Client: The target is tRNA (cytidine(56)-2'-O)-methyltransferase from Methanothermobacter thermautotrophicus: MDVKVLRLGHRPSRDARITTHVCLTARAFGASEVILSGEEDPKLMEGVEDVVRRWGGPFSVVYRRNWQGVIDSWKKDGGEVIHLTMYGLPARDVVPGIMDNGKDKLIVVGGARVPGKVYSLADYNVGVTNQPHSEVSSLAVFMHMLLDGAEFDLKFEDARIEVIPQARGKMLREIDDGD

The starting design is a 77-residue minibinder: GFYPLTAAEVEEEYIEEKAFLERGLPQVRIDYKKNKGTEKGKEDADYIKDLLEEIPNSAPDYIAEKAQAEALDAAAQ

Structure prediction before any mutation:
């Protein structure tokens, strides 16, 4: 099962931090790609690509100005579209029916508002929970429910840095690839 | 959305979205003219079609959202 994230309505002047966290969360929890729409942000994309070069992949961030085209193409290829929104049906009621059905998932996260058509184009509109919080926490929890903890066993290829977990303190290890 | 907006926030988001869409349409028409007859030109044509639908629909969405936000503000008064 492939998982990608479509980030709608990105604005470099307002959303650089939150969209960066969407990208890093998507990577860490097992998505293969984030597709950005809205305004272009080459600096943000380079920053995310630097994380991939240092911390490993495979993972990509790409820009597509036509968000409807991304959704339409995904559905045409047999994938499912899940829109994360506080107004959606509870994730605990939806995820059991989609987690094992073999279909690739496009997770759509918007900002403060999205075009109303996003709700009708999505196969599922899902709330994690129905309380206000953020796209980052919604994405992380939804992906955990979808993957059922398999994301904790992920290995990141070509990593140059890794954390060595500590009960107390911090430890990093540099990885010398190709030796 | 991930939190309810106030009426003022709904208006701010709408003004910014409208400006973005209105700037986008002339730009993609220019791109389409340059790319006509290619796969990129087909993508441009699809985006023109989608923008022409999205632009007029943004105002009804805004009106409904603002009215809902105003009603919630009044109820809290």
């Amino acid at each position: 099962m492939d998982v990608k994230v479509l980030r709608l309505g990105h604005r470099p002047s307002r959303d650089a931090r939150i969209t960066t966290h969407v990208c890093l969360t998507a990577r860490a929890f097992g998505a293969s790609e984030v597709i950005l729409s809205g305004e272009e942000d080459p600096k943000l994309m380079e920053g995310v690509e630097d994380v991939v070069r240092r911390w490993g992949g495979p993972f990509s961030v790409v820009y597509r100005r036509n968000w409807q085209g991304v959704i339409d193409s995904w559905k045409k290829d047999g994938g499912e579209v899940i829109h994360l929104t506080m107004y959606g049906l509870p994730a605990r009621d939806v995820v059991p029916g989609i987690m094992d059905n073999g279909k690739d998932k496009l997770i759509v996260v918007g900002g403060a508002r999205v075009p109303g058509k996003v709700y009708s184009l999505a196969d599922y509109n899902v709330g994690v929970t129905n309380q206000p919080h953020s796209e980052v926490s919604s994405l992380a929890v939804f992906m955990h429910m979808l993957l059922d903890g398999a994301e904790f066993d992920l290995k990141f290829e070509d990593a140059r840095i890794e954390v060595i977990p500590q009960a107390r303190g911090k430890m990093l290890r540099e990885i010398d690839d190709g030796d | 959305g991930f939190y309810p907006l106030t009426a003022a926030e709904v208006e701010e988001e709408y003004i910014e979205e409208k400006a973005f869409l209105e700037r986008g349409l002339p730009q993609v028409r220019i791109d389409y003219k340059k790319n006509k007859g290619t796969e990129k030109g087909k993508e441009d044509a699809d985006y023109i079609k989608d923008l022409l639908e999205e632009i007029p629909n943004s105002a009804p969405d805004y009106i409904a959202e603002k009215a809902q936000a105003e009603a919630l503000d009044a109820a809290a008064q």

How does it sit?

Consultant: Its N-terminal loop places F2 against target L84, S134, E135 and S138. Two helices follow, presenting acidic side chains to target R11, R14, R65, R113 and K117. Every structure and binding effect here is computed, not measured. Each candidate is compared with the template, the best design so far.

Client: What about P4V+E13Q+E54M? Binder P4 rests on target M86 and P132, E13 forms salt bridges with target R11 and R14, and E54 touches target P115.

Consultant: It is predicted to be strongly deleterious, with no reliable pose. Neutralizing E13 may sacrifice important charge pairs, but the other mutations could share the blame.

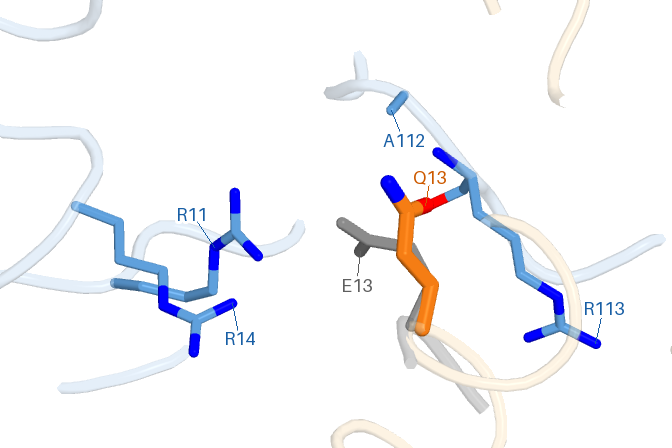
E13Q beside target R11, R14, A112 and R113, with the old side chain gray, the new one orange and target residues blue. Throughout, dashed lines are the polar contacts of just the one model drawn; the text follows the consensus of the predictions, so the two can differ.

Client: And Y47T+E54W+Y62E? Y47 lies against target R65 and N66, E54 meets target P115, and Y62 grazes target R113.

Consultant: This ranks far lower, and its placement is too uncertain to read contacts. Losing the Y47 ring or crowding position 54 could be responsible.

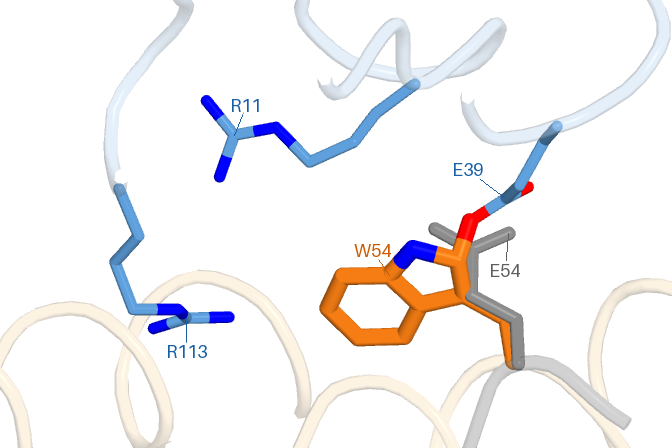
E54W near target R11, E39 and R113, with the old binder laid onto the new pose.

Client: How does G1S+P4L+D50N fare? G1 shares a backbone hydrogen bond with target M86, P4 touches target M86 and P132, and D50 hydrogen-bonds to target N66 and Q68.

Consultant: It is predicted to be neutral, so the template stays. S1 adds hydrogen bonds to target T85 and A112, L4 keeps only target P132, and N50 preserves both bonds. Gains and losses may cancel.

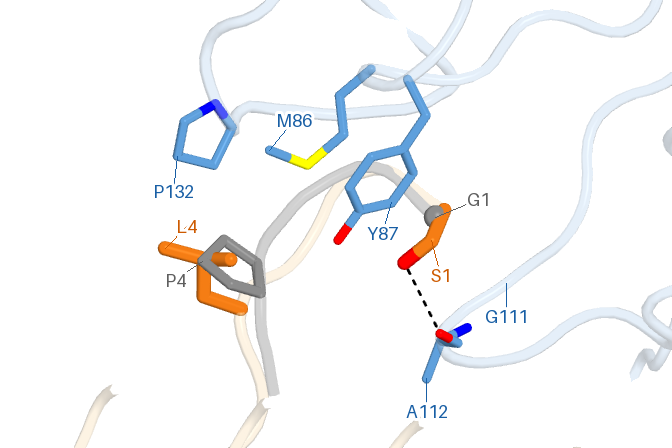
G1S+P4L among target M86, Y87, G111, A112 and P132.

Client: What of F2W+L5M+D61E? F2 sits among target L84, S134, E135 and S138, L5 touches target A112 and R113, and D61 hydrogen-bonds to the target's G116 backbone.

Consultant: Predicted affinity increases, and this becomes the template. W2 keeps the old contacts and also presses against target T85 and H133, while M5 and E61 retain their partners. The larger ring plausibly fills the site better, though its contribution isn't isolated.

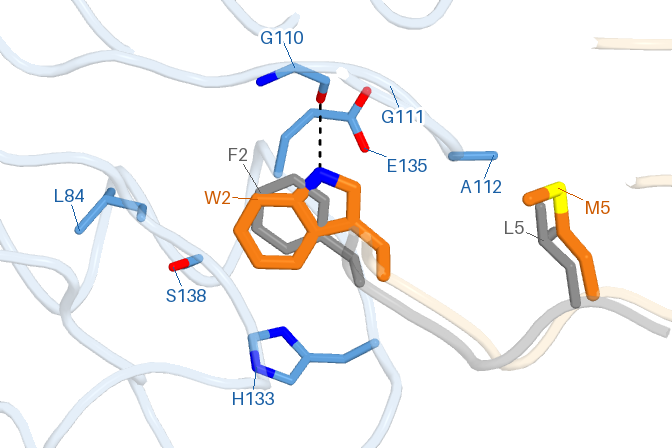
F2W+L5M with target L84, A112, H133, E135 and S138.

Client: And M5W+V28E+Y47H? M5 contacts target A112 and R113, V28 leans on target R65, and Y47 covers target R65 and N66.

Consultant: Predicted affinity decreases sharply, and no dependable pose emerges. Tryptophan may be too bulky at position 5, or the more polar replacements may spoil packing around target R65.

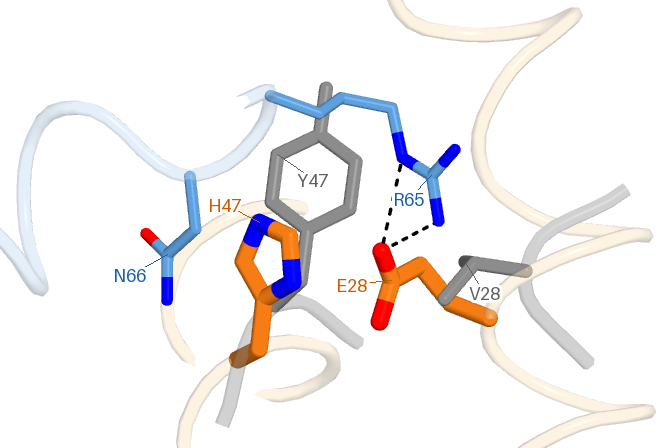
V28E+Y47H beside target R65 and N66.

Client: What happens with G24Q+D50N+D73E? D50 hydrogen-bonds to target N66 and Q68, while binder G24 and D73 make no lasting target contact.

Consultant: It ranks far higher and is the new template. N50 keeps the bond to target N66 and now only rests against Q68; binder Q24 and E73 stay off the interface. Binder D46 and E54 gain hydrogen bonds to target N66 and W67, respectively. These contacts hardly explain so large a gain, and D50N also appears in a neutral candidate. Replacing the flexible G24 may steady the first helix.

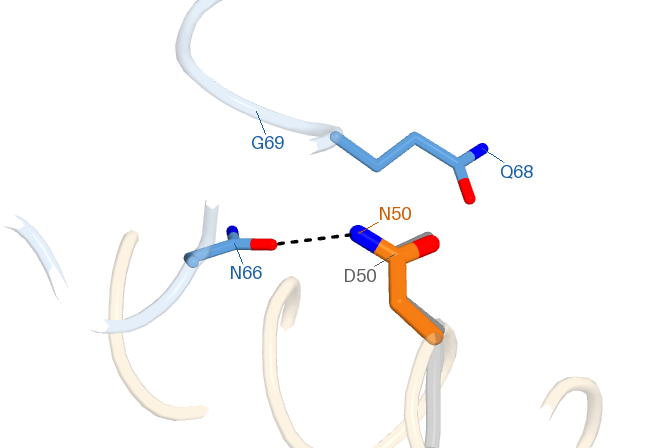
D50N beside target N66, Q68 and G69.

Client: How about F20Y+D31Y+Y47H? F20 lies on target G38 and E39, D31 forms a salt bridge with target R65, and Y47 touches target R65 and N66.

Consultant: That is predicted to be deleterious. Y20 adds a hydrogen bond to the target's G38 backbone, and Y31 and H47 still touch target R65. However, that arginine loses its salt bridges to binder positions 31 and 44 and its contact with V28, which probably outweighs the new bond.

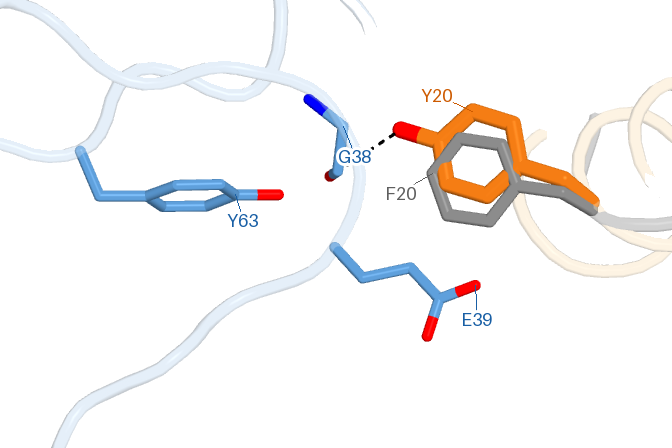
F20Y near target G38, E39 and Y63.

Client: And Y3W+P4I+E53K? In this template Y3 touches target A112, P4 touches target P132, and E53 pairs with target K117.

Consultant: Predicted affinity is essentially unchanged, and the template stays. W3 adds target G111, I4 moves to target M86, and K53 puts a positive charge beside target K117. Better loop packing might offset that repulsion.

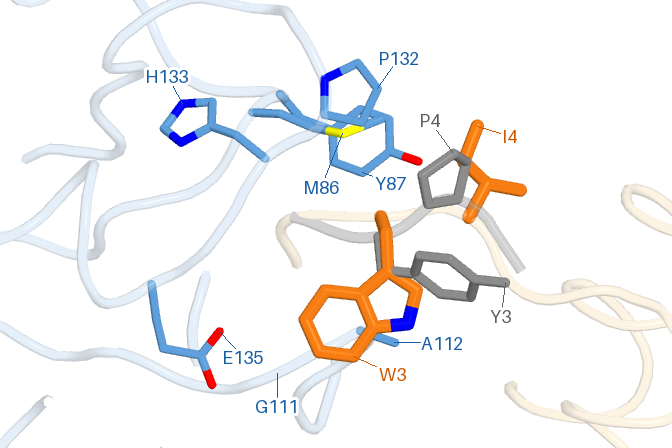
Y3W+P4I among target M86, G111, A112 and P132.

Client: What about Y3W+L52K+E61D? Y3 meets target A112, L52 has no persistent target partner, and E61 bonds to the target's G116 backbone.

Consultant: It ranks lower. W3 adds target G111, K52 stays off the interface, and D61 keeps its bond, so these contacts don't explain the drop. Losing leucine could disturb the binder's fold, or the shorter aspartate could fit less comfortably.

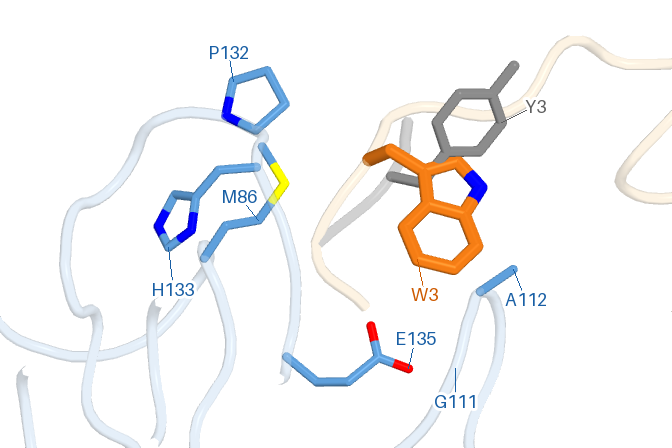
Y3W with target M86, G111, A112 and P132.

Client: Suppose it is Y3W+L52K+E53K, again with Y3 on target A112, L52 off the interface and E53 paired with target K117?

Consultant: Predicted affinity decreases slightly. W3 stays on target A112, neither lysine holds a target contact, and the salt bridge disappears. That loss may cost a little, although E53K also occurs in a neutral candidate.

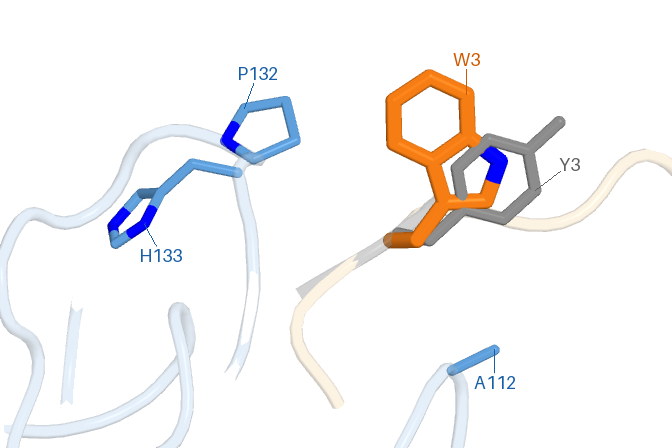
Y3W beside target A112, P132 and H133.

Client: And E53K+S58A+E61D? E53 pairs with target K117, S58 brushes target R113, and E61 bonds to target G116.

Consultant: The combination is predicted to be deleterious. K53 sits near the like-charged target K117, the A58 backbone bonds to target R113, and D61 keeps its bond. Repulsion may contribute. Both candidates restoring D61 rank lower, hinting that glutamate's longer reach suits this position.

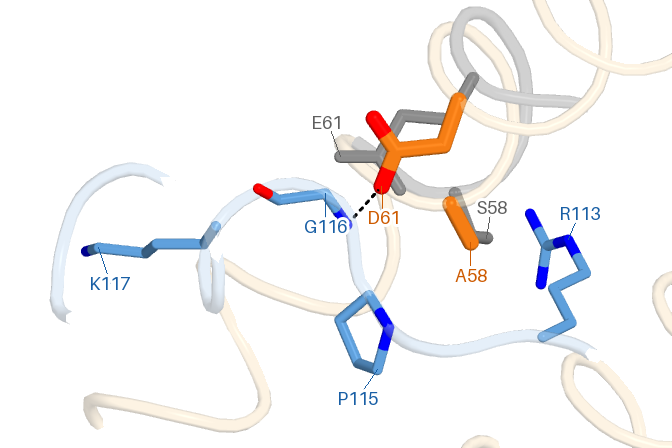
S58A+E61D near target R113, P115, G116 and K117.

Client: What does G1H+E16Q+D46N do? G1 bonds to the target's M86 backbone, E16 forms a salt bridge with target R11, and D46 hydrogen-bonds to target N66.

Consultant: It ranks level with the template, which is kept. H1 bonds instead to the backbone of target G111 and A112, Q16 touches target R11 without the charge pair, and N46 retains its bond. Those two charges seem dispensable, unless the histidine compensates.

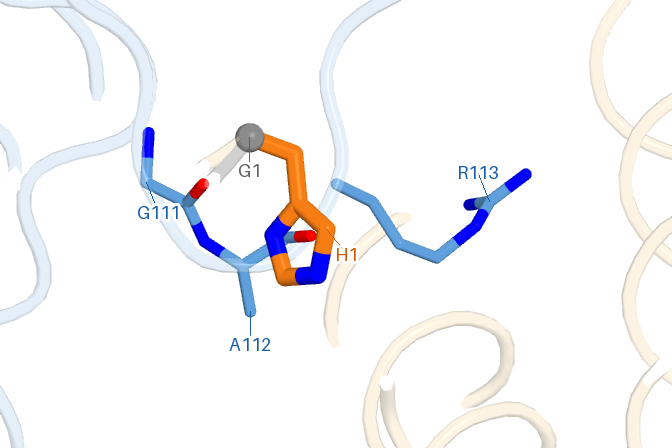
G1H beside target G111, A112 and R113.

Client: How about Y3W+P4I+P26A? Y3 touches target A112, P4 touches target P132, and P26 has no stable target contact.

Consultant: It is predicted to be slightly beneficial and becomes the template. W3 only skims target M86 and P132, I4 settles on target M86, and A26 remains off the interface. The neutral Y3W+P4I+E53K shares the loop mutations, so the edge may come from keeping E53 or removing a proline from a helix.

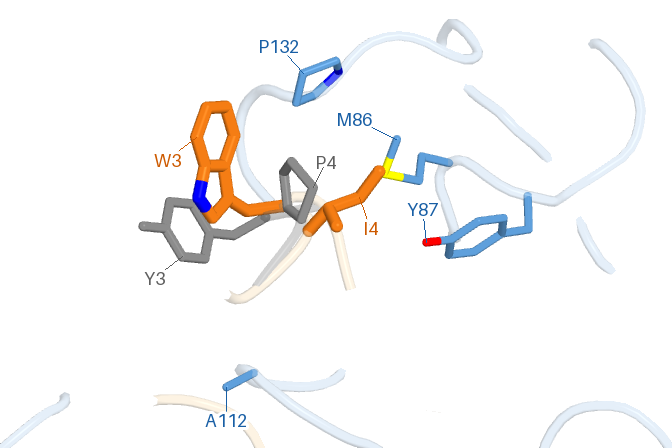
Y3W+P4I among target M86, Y87, A112 and P132.

Client: And I4G+E17Y+D46Q? I4 rests on target M86, E17 forms a salt bridge with target R113, and D46 bonds to target N66.

Consultant: This candidate ranks far lower. G4 scarcely reaches target P132, Y17 lies against target R113 without a charge pair, and Q46 only grazes target N66. The loop also shifts, with G1 losing target M86 and W2 losing target L84. A looser loop and the lost salt bridge are both plausible causes.

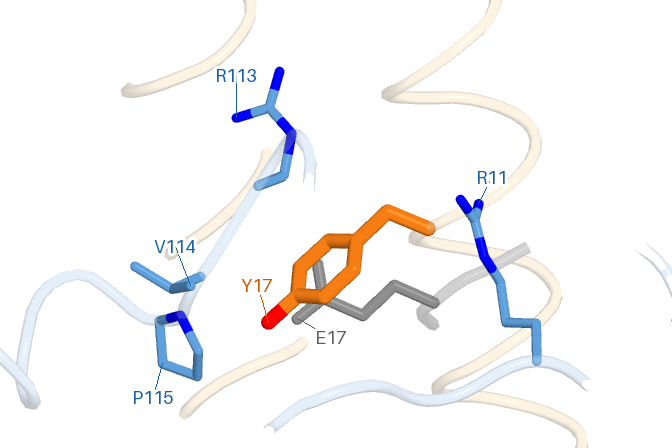
E17Y near target R11, R113, V114 and P115.

Client: Which design is best overall?

Consultant: The one carrying F2W+Y3W+P4I+L5M+G24Q+P26A+D50N+D61E+D73E. It ranks far higher than the start and has a confidently predicted interface: GWWIMTAAEVEEEYIEEKAFLERQLAQVRIDYKKNKGTEKGKEDADYIKNLLEEIPNSAPEYIAEKAQAEALEAAAQ

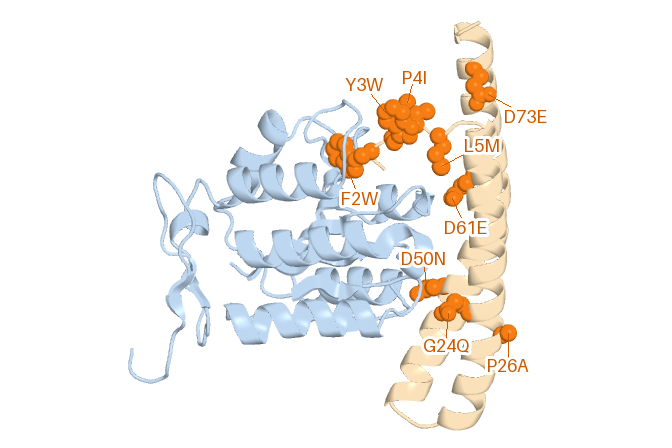
The whole final complex, target pale blue and binder pale orange, with side chains that differ from the start as orange spheres.

Client: So what does this target want from a binder?

Consultant: The predictions favor a large aromatic at binder position 2, packed between target L84 and S138 and backbone-bonded to target H133, with moderately sized hydrophobic residues at 4 and 5. They favor acids facing the target's basic residues: binder E13 for R11 and R14, E17 and E65 for R113, and D31 and D44 for R65. Binder V28 and Y47 also pack around target R65, while N50 and E61 supply hydrogen bonds to target N66 and G116. Away from the interface, helix-friendly residues at 24 and 26 may help.

Candidates that remove the charge at 13, 17 or 31, replace Y47, or put glycine at 4, tryptophan at 5, lysine at 52 or a large hydrophobic residue at 54 all rank lower. Those are the changes to avoid, though each is inferred from mutations made in combination.